How does a small protein grip helices whose greasy side chains lie among charged ones? It must cover nonpolar surface without leaving polar groups stranded. That is the problem posed by our target, a MarR family winged helix-turn-helix transcriptional regulator from Micrococcales.

Target sequence: MNTTDLEALRFVIAHELAESPVTPLQLARHLEISGASTSKLLDRLTASGHLARAPHPHDGRSRIVVATEHAHAQVRERLRGMHERMLEIAHDVPPSARTAAICFLDAMAEQLETEAAPERLTPPAP

Starting 66-residue minibinder: SEEEEAEAGLSPAEKRRRRRARALMFLIFGKPMKLPPPNGPAPPSLQAPFEASLRIVAVLAENEAQ

The predicted pose of the binder on its target:
């Protein structure tokens, strides 16, 4: 499975979680590849059991692309690997530097909490 | 609110860890400050980054007295 295949899976899975149907045209535009290249990618990922095609729920002229459970599991494993490497980076932070990192996160958290309250207020101009 | 209910009964140290993890989640993973509050567990795309952020914060704060 190549880099373009992985990005296609990520795109489809993200849109499924947002309940936003993905058409082959939308996928082609996201990947910046031709319609012919998209059809070959979809055929390859369908044959490998990562994607399936289905009728669009609201537009009979188009078909949507959906991710199988196999694709979901594989993307979850890739995310787990990335998160474990980030955890290793945290372990490598010298103990003398960890207080500064935590102070930074505390300051950022305070700022974000301040911003979470003001939807009913006009934001200040920049 | 749902965040206040989720934090009911948590120690001050646990509340600090969750706030730090949310900040990290926003800065590094680009996730929204509010997790979706639906029935049951958070969607997998939100739960895994938040859990990773909690683990990272726990490592960075492990020598903290509280």

Every structure and binding verdict here comes from computation, not experiment. The binder initially engages the target through its second and third helices. Each design mutates the incumbent, the best binder so far, and residues belong to the binder unless marked as the target's.

## Design 1: Positions 20 and 56

Problem: Arg20 forms a salt bridge with target Asp106, and Ile56 rests on target Met86 and Leu87. What does Arg20Asn/Ile56Thr do?

Solution: It badly underperforms in silico, yielding no reliable complex. Lost charge, lost nonpolar surface or both could be responsible.

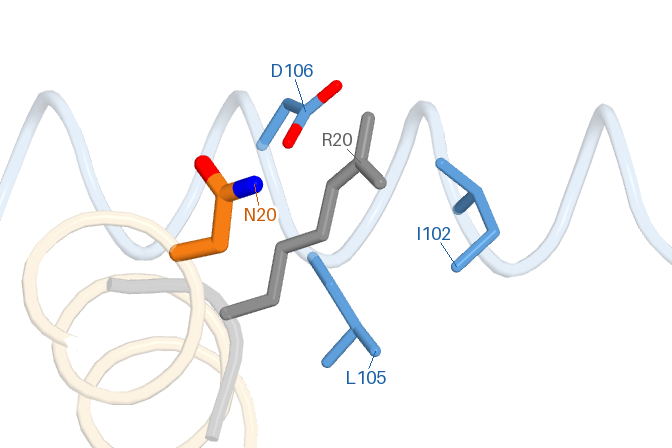
Arg20Asn overlaid on the incumbent's pose, with the old side chain gray, the new orange, and target Ile102, Leu105 and Asp106 blue. Throughout, dashed lines are the polar contacts of just the one model drawn; the text goes by what most predictions agree on, which may be fewer bonds.

## Design 2: Positions 49 and 56

Problem: In helix 3, Pro49 grazes target His83, while Ile56 meets target Met86 and Leu87. How does Pro49Leu/Ile56Tyr fare?

Solution: It is a far poorer predicted binder, with no trustworthy placement. Tyrosine may be too bulky here, though its effect is not isolated.

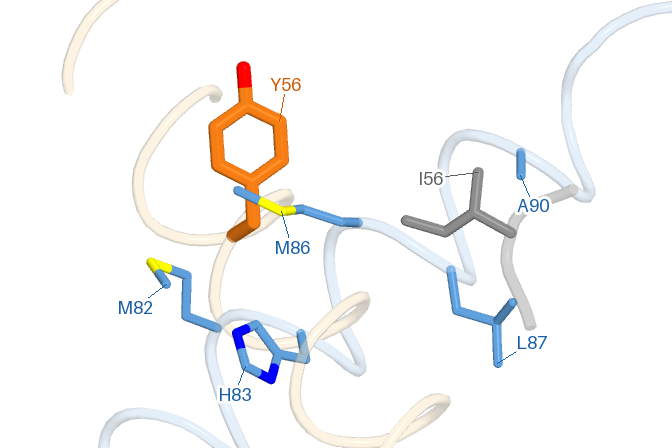
Ile56Tyr overlaid on the incumbent's pose near target Met86 and Leu87.

## Design 3: Positions 26 and 56

Problem: Phe26 touches target Leu112, and Ile56 target Met86 and Leu87. What about Phe26Pro/Ile56Leu?

Solution: The pair is predicted to be very harmful, and docking becomes uncertain. Proline probably distorts helix 2, so we cannot judge leucine alone.

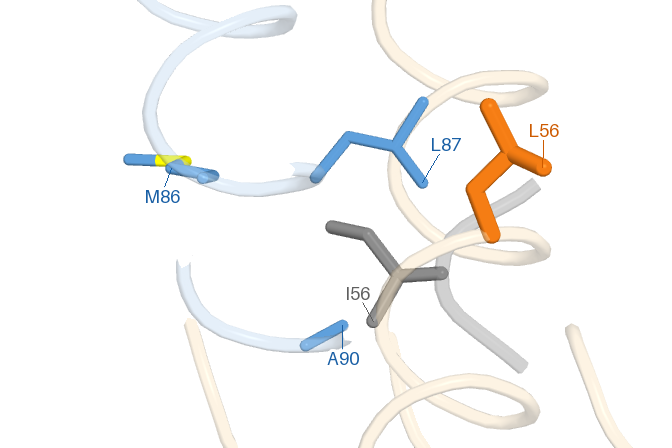
Ile56Leu overlaid on the incumbent's pose near target Met86, Leu87 and Ala90.

## Design 4: Positions 27, 29 and 56

Problem: Leu27 lies against target Phe104 and Met108, Phe29 has no steady partner, and Ile56 covers target Met86 and Leu87. What follows Leu27Val/Phe29Trp/Ile56Ser?

Solution: Binding is much less likely, by the model, which finds no convincing arrangement. Shrinking nonpolar side chains on both helices plausibly leaves gaps.

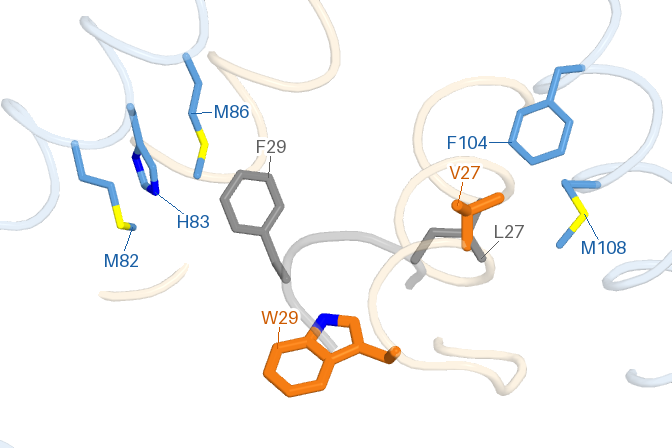
Leu27Val/Phe29Trp overlaid on the incumbent's pose near target Met86, Phe104 and Met108.

## Design 5: Positions 19 and 20

Problem: Arg19 pairs with target Glu113, and Arg20 with target Asp106. What would you expect from Arg19Glu/Arg20Lys?

Solution: It underperforms severely in silico and cannot be placed reliably. Glutamate may repel target Glu113, and lysine may not reproduce arginine's hydrogen bonds.

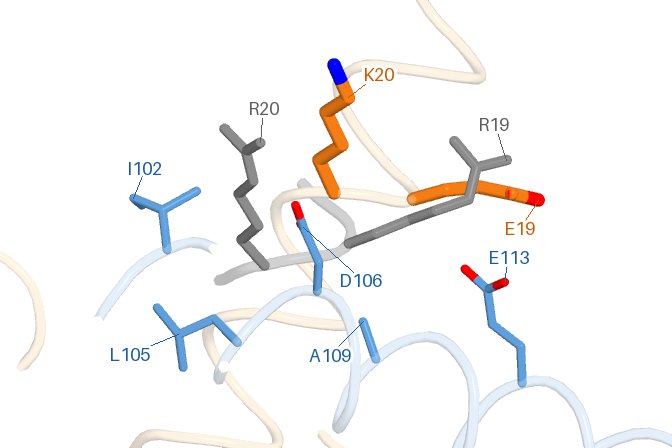
Arg19Glu/Arg20Lys overlaid on the incumbent's pose near target Asp106 and Glu113.

## Design 6: Positions 24 and 29

Problem: Leu24 sits on target Leu105, while Phe29 lacks a regular contact. Where does Leu24Thr/Phe29Ile lead?

Solution: To a far poorer predicted binder with no dependable pose. Both replacements branch at the beta carbon, which may destabilize helix 2.

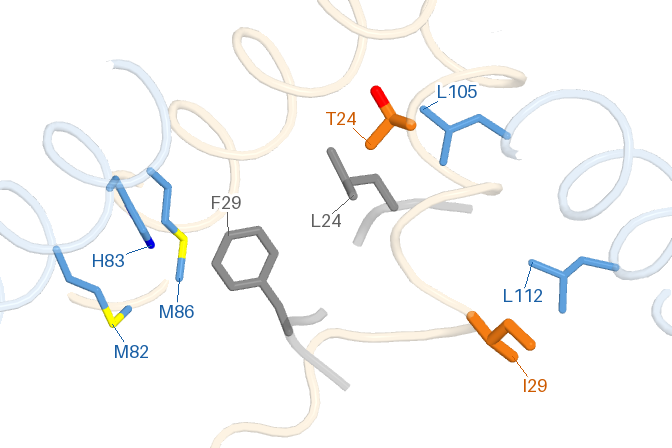
Leu24Thr/Phe29Ile overlaid on the incumbent's pose near target Met82, Met86 and Leu105.

## Design 7: Positions 48, 52 and 62

Problem: Ala48 brushes target His83, Ala52 packs against it, and Glu62 pairs with target Arg98. How does Ala48Ile/Ala52Ser/Glu62Met compare?

Solution: It is predicted to be very harmful, leaving no credible complex. Removing the salt bridge is one possible cause.

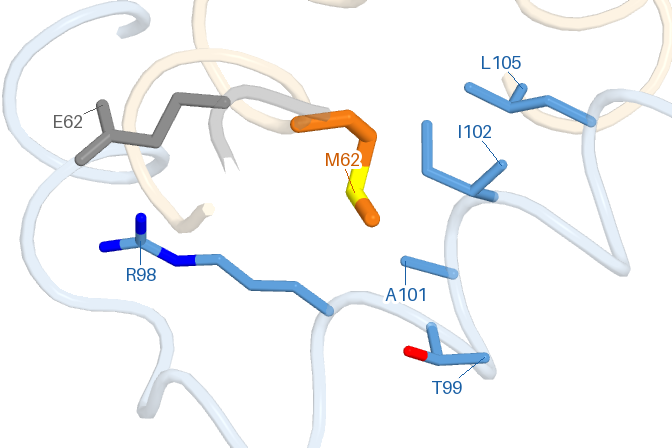
Glu62Met overlaid on the incumbent's pose near target Arg98 and Ile102.

## Design 8: Positions 29, 31 and 45

Problem: Phe29 in helix 2, Lys31 in the following loop and Ser45 in helix 3 all lack steady target contacts. What does Phe29His/Lys31Val/Ser45Met do?

Solution: It outperforms the starting design in silico and becomes the incumbent. Met45 nestles among target Ile13, Leu17, Val75 and Arg76. His29 touches target Leu79 and makes a backbone hydrogen bond to target Arg10, while Val31 stays unengaged. The broader interface probably helps, but no single mutation can claim credit.

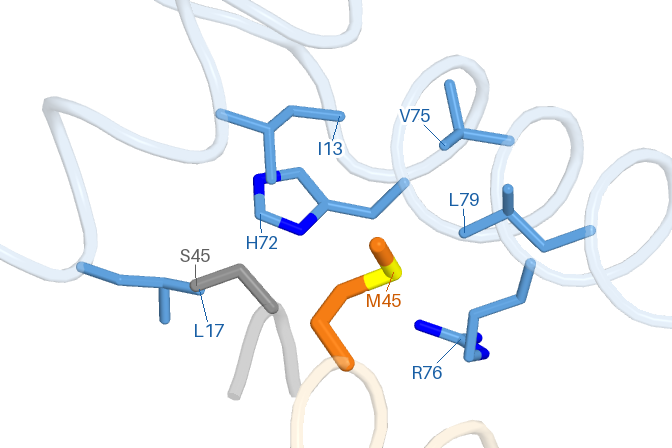
Ser45Met with target Ile13, Leu17, Val75 and Arg76.

## Design 9: Positions 27 and 49

Problem: Leu27 contacts target Phe104 and Met108, and Pro49 now rests on target His83. What follows Leu27Met/Pro49Tyr?

Solution: A better predicted binder results, and both mutations carry forward. Met27 keeps the same partners, while Tyr49 spans target Leu17, Leu79 and His83. Its ring may fill space that proline leaves open, though methionine could also contribute.

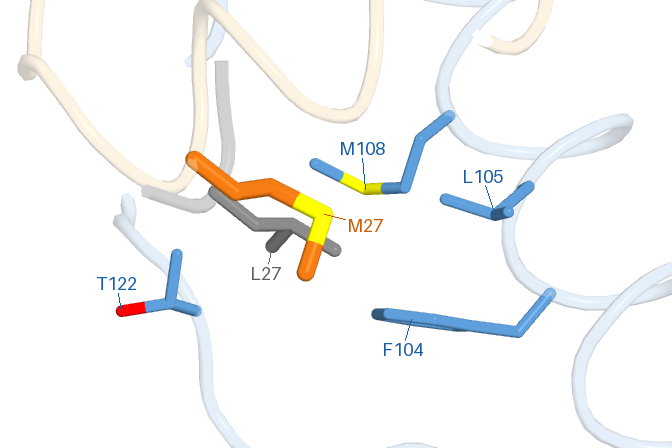
Leu27Met with target Phe104, Leu105 and Met108.

## Design 10: Positions 45 and 48

Problem: Met45 lies among target Ile13, Leu17, His72, Val75 and Arg76, and Ala48 touches that arginine. How does Met45Ser/Ala48Val fare?

Solution: The pair is predicted to be helpful and joins the incumbent. Ser45 hydrogen-bonds to target His72 and Arg76, Val48 leans on the latter, and Lys34 gains a backbone hydrogen bond with target Leu17. Serine has no steady partner in the starting design, so its value seems to depend on its surroundings.

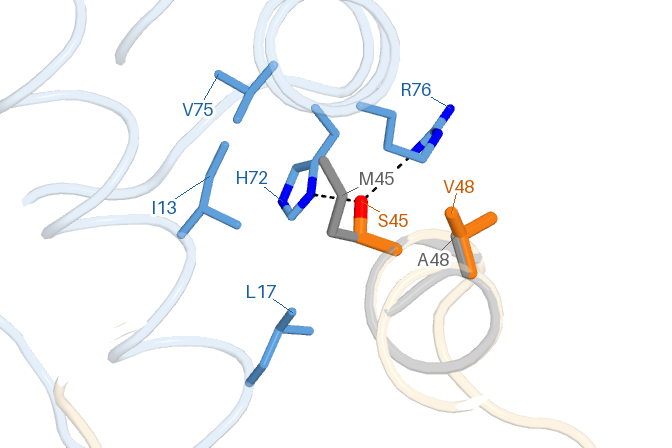
Met45Ser/Ala48Val with target Leu17, His72 and Arg76.

## Design 11: Positions 23, 31 and 56

Problem: Ala23 meets target Met108 and Ala109, Val31 now covers target Ala14, His15 and Ala18, and Ile56 holds target Met86 and Leu87. What about Ala23Arg/Val31Ile/Ile56Val?

Solution: It greatly underperforms in silico. Ile31 keeps its partners, but Arg23 loses target Met108 and Val56 loses target Leu87. Neighboring helix 2 contacts also vanish, suggesting that arginine crowds this face.

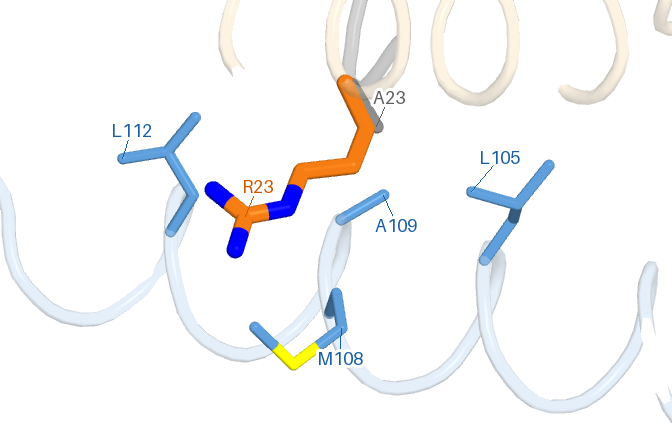
Ala23Arg with target Met108 and Ala109.

## Design 12: Positions 23 and 55

Problem: Ala23 fits against target Met108 and Ala109, while Arg55 skims target Leu87. What does Ala23Phe/Arg55Leu bring?

Solution: A poorer predicted binder. Phe23 adds target Leu105 and Leu112, yet Arg20, Phe26 and Met27 lose target Leu105, Met108 and Phe104, respectively. The ring may gain contacts at its neighbors' expense.

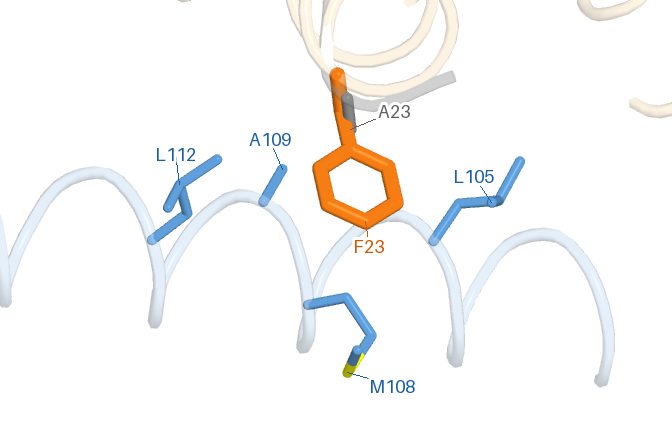
Ala23Phe with target Leu105, Met108, Ala109 and Leu112.

## Design 13: Positions 45, 55 and 60

Problem: Ser45 hydrogen-bonds to target His72 and Arg76, Arg55 grazes target Leu87, and Leu60 contacts target Ala90, Val93 and Ile102. How does Ser45Asp/Arg55Lys/Leu60Pro compare?

Solution: It is far less likely to bind, by the model, and its placement is unresolved. Proline may both disrupt helix 3 and remove leucine's packing.

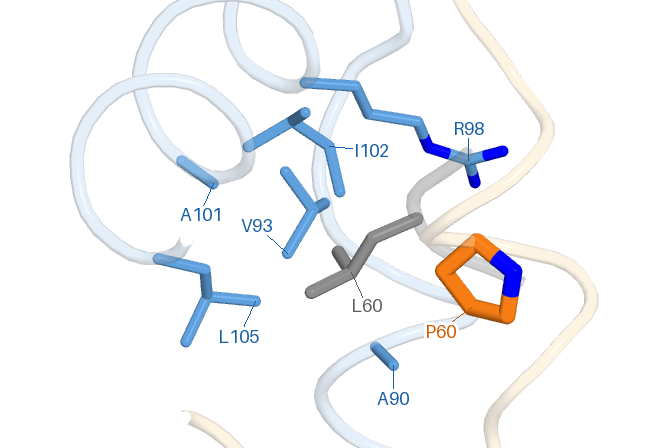
Leu60Pro overlaid on the incumbent's pose near target Ala90, Val93 and Ile102.

## Design 14: Positions 34 and 48

Problem: Lys34 bonds backbone to backbone with target Leu17 and touches target Ala18 and Glu19, while Val48 meets target Arg76. What follows Lys34Tyr/Val48Gln?

Solution: The mutations are predicted to be very harmful. Gln48 gains a hydrogen bond to the backbone of target Arg76, but Tyr34 retains only target Ala18. Losing the backbone pairing suggests that the loop shifts.

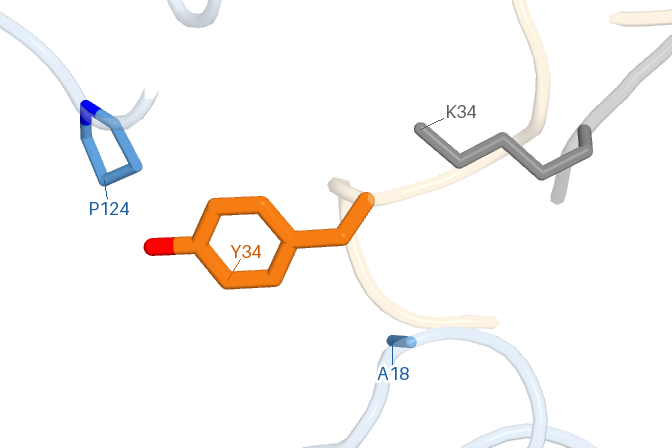
Lys34Tyr near target Ala18 and Pro124, with the incumbent overlaid on the new pose.

## Design 15: Positions 29 and 59

Problem: His29 now only brushes target Arg10, Ala14, Leu79 and His83. Val59 rests on target Ala90 and His91, its backbone hydrogen-bonded to target Arg98. What does His29Asp/Val59Ile do?

Solution: It underperforms sharply in silico, without a reliable pose. Burying aspartate could be costly, but the contacts offer no clear explanation.

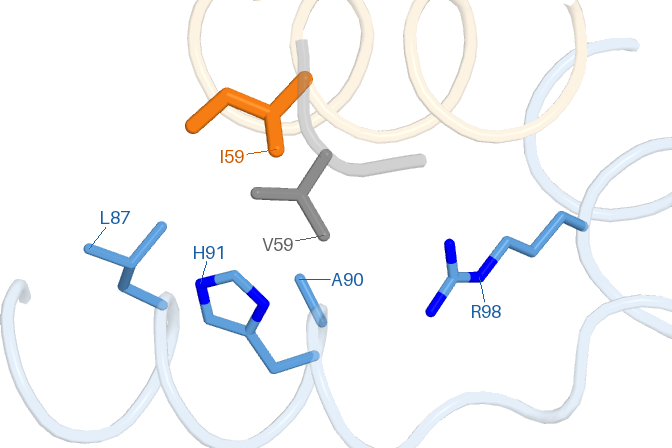
Val59Ile overlaid on the incumbent's pose near target Ala90, His91 and Arg98.

## Design 16: Positions 31 and 45

Problem: Val31 covers target Ala14, His15 and Ala18, and Ser45 hydrogen-bonds to target His72 and Arg76. What would you expect from Val31Lys/Ser45Ala?

Solution: This is a much poorer predicted binder. Neither new residue holds a steady contact, presumably because lysine prefers water and alanine lacks the hydroxyl.

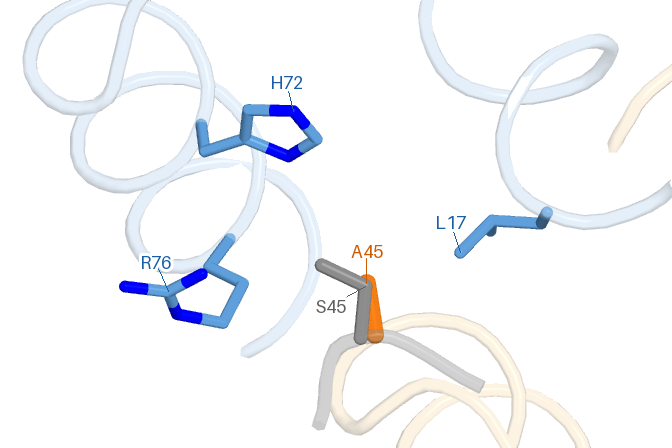
Ser45Ala with target Leu17, His72 and Arg76.

## Design 17: Positions 26, 33 and 52

Problem: Phe26 contacts target Met108 and Leu112, loop residue Met33 target Ala14 and Leu17, and Ala52 target His83. How does Phe26Asn/Met33Ala/Ala52Asp fare?

Solution: Binding becomes far less likely, by the model, and no convincing complex emerges. Stripping nonpolar surface while adding charge to the interface is a plausible cause.

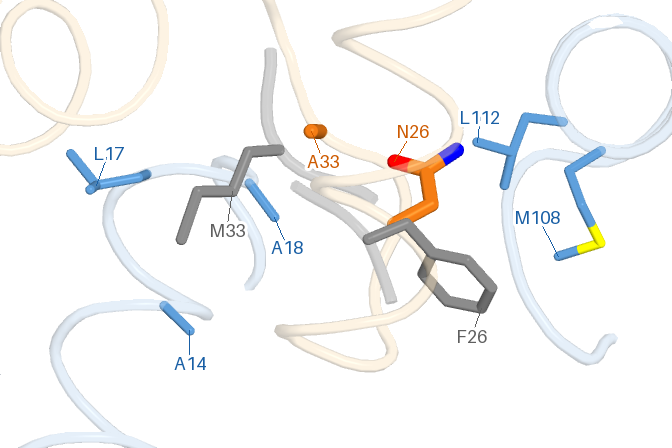
Phe26Asn/Met33Ala overlaid on the incumbent's pose near target Ala14, Leu17, Met108 and Leu112.

## Design 18: Positions 27, 60 and 64

Problem: Met27 meets target Phe104 and Met108, Leu60 sits among target Ala90, Val93 and Ile102, and Glu64 skims that isoleucine. What about Met27His/Leu60Ile/Glu64Gln?

Solution: The set is predicted to be very harmful, with docking left uncertain. Polar histidine or differently branched isoleucine may fit these nonpolar patches poorly.

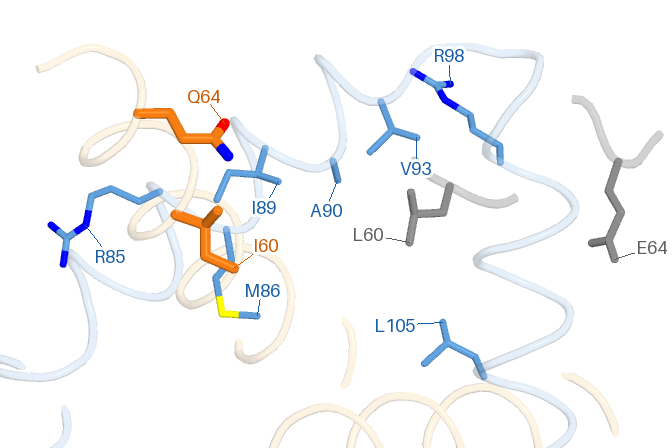
Leu60Ile/Glu64Gln overlaid on the incumbent's pose near target Ala90, Val93 and Arg98.

## What this target wants

Design 10 is the best overall, a far better predicted binder than the start, with a confidently modelled interface. It carries Leu27Met/Phe29His/Lys31Val/Ala48Val/Pro49Tyr.

Final sequence: SEEEEAEAGLSPAEKRRRRRARALMFMIHGVPMKLPPPNGPAPPSLQVYFEASLRIVAVLAENEAQ

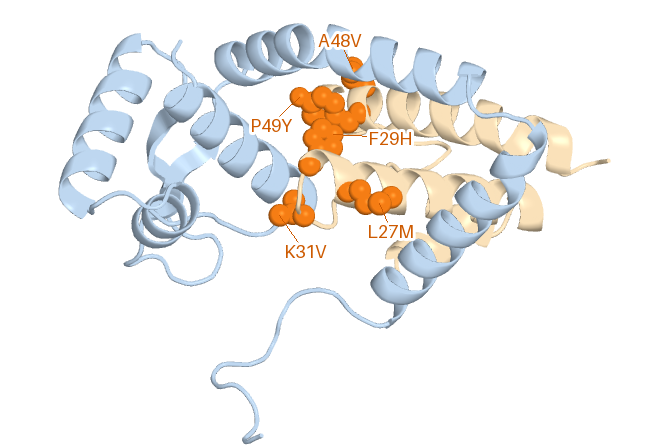
The final complex, with the target pale blue, the binder pale orange and side chains that differ from the start as orange spheres.

The predictions favor nonpolar helical faces bordered by complementary charges. On helix 2, small Ala23 and larger Phe26 and Met27 surround target Met108, while Arg19 and Arg22 pair with target Glu113 and Arg20 with target Asp106. On helix 3, aliphatic Ile56, Val59 and Leu60 cover the surface around target Leu87 and Ala90, and Glu62 pairs with target Arg98.

They also favor reaching the region around target Leu17, through nonpolar Val31 and Met33, the Lys34 backbone and aromatic Tyr49, with the small, polar Ser45 bonding to target His72 and Arg76.

Designs fare worse in silico with bulk at position 23, replacements for Ile56, new prolines within helices, broken salt bridges or polar groups on nonpolar patches. Because every design changes several residues together, these individual preferences remain inferences.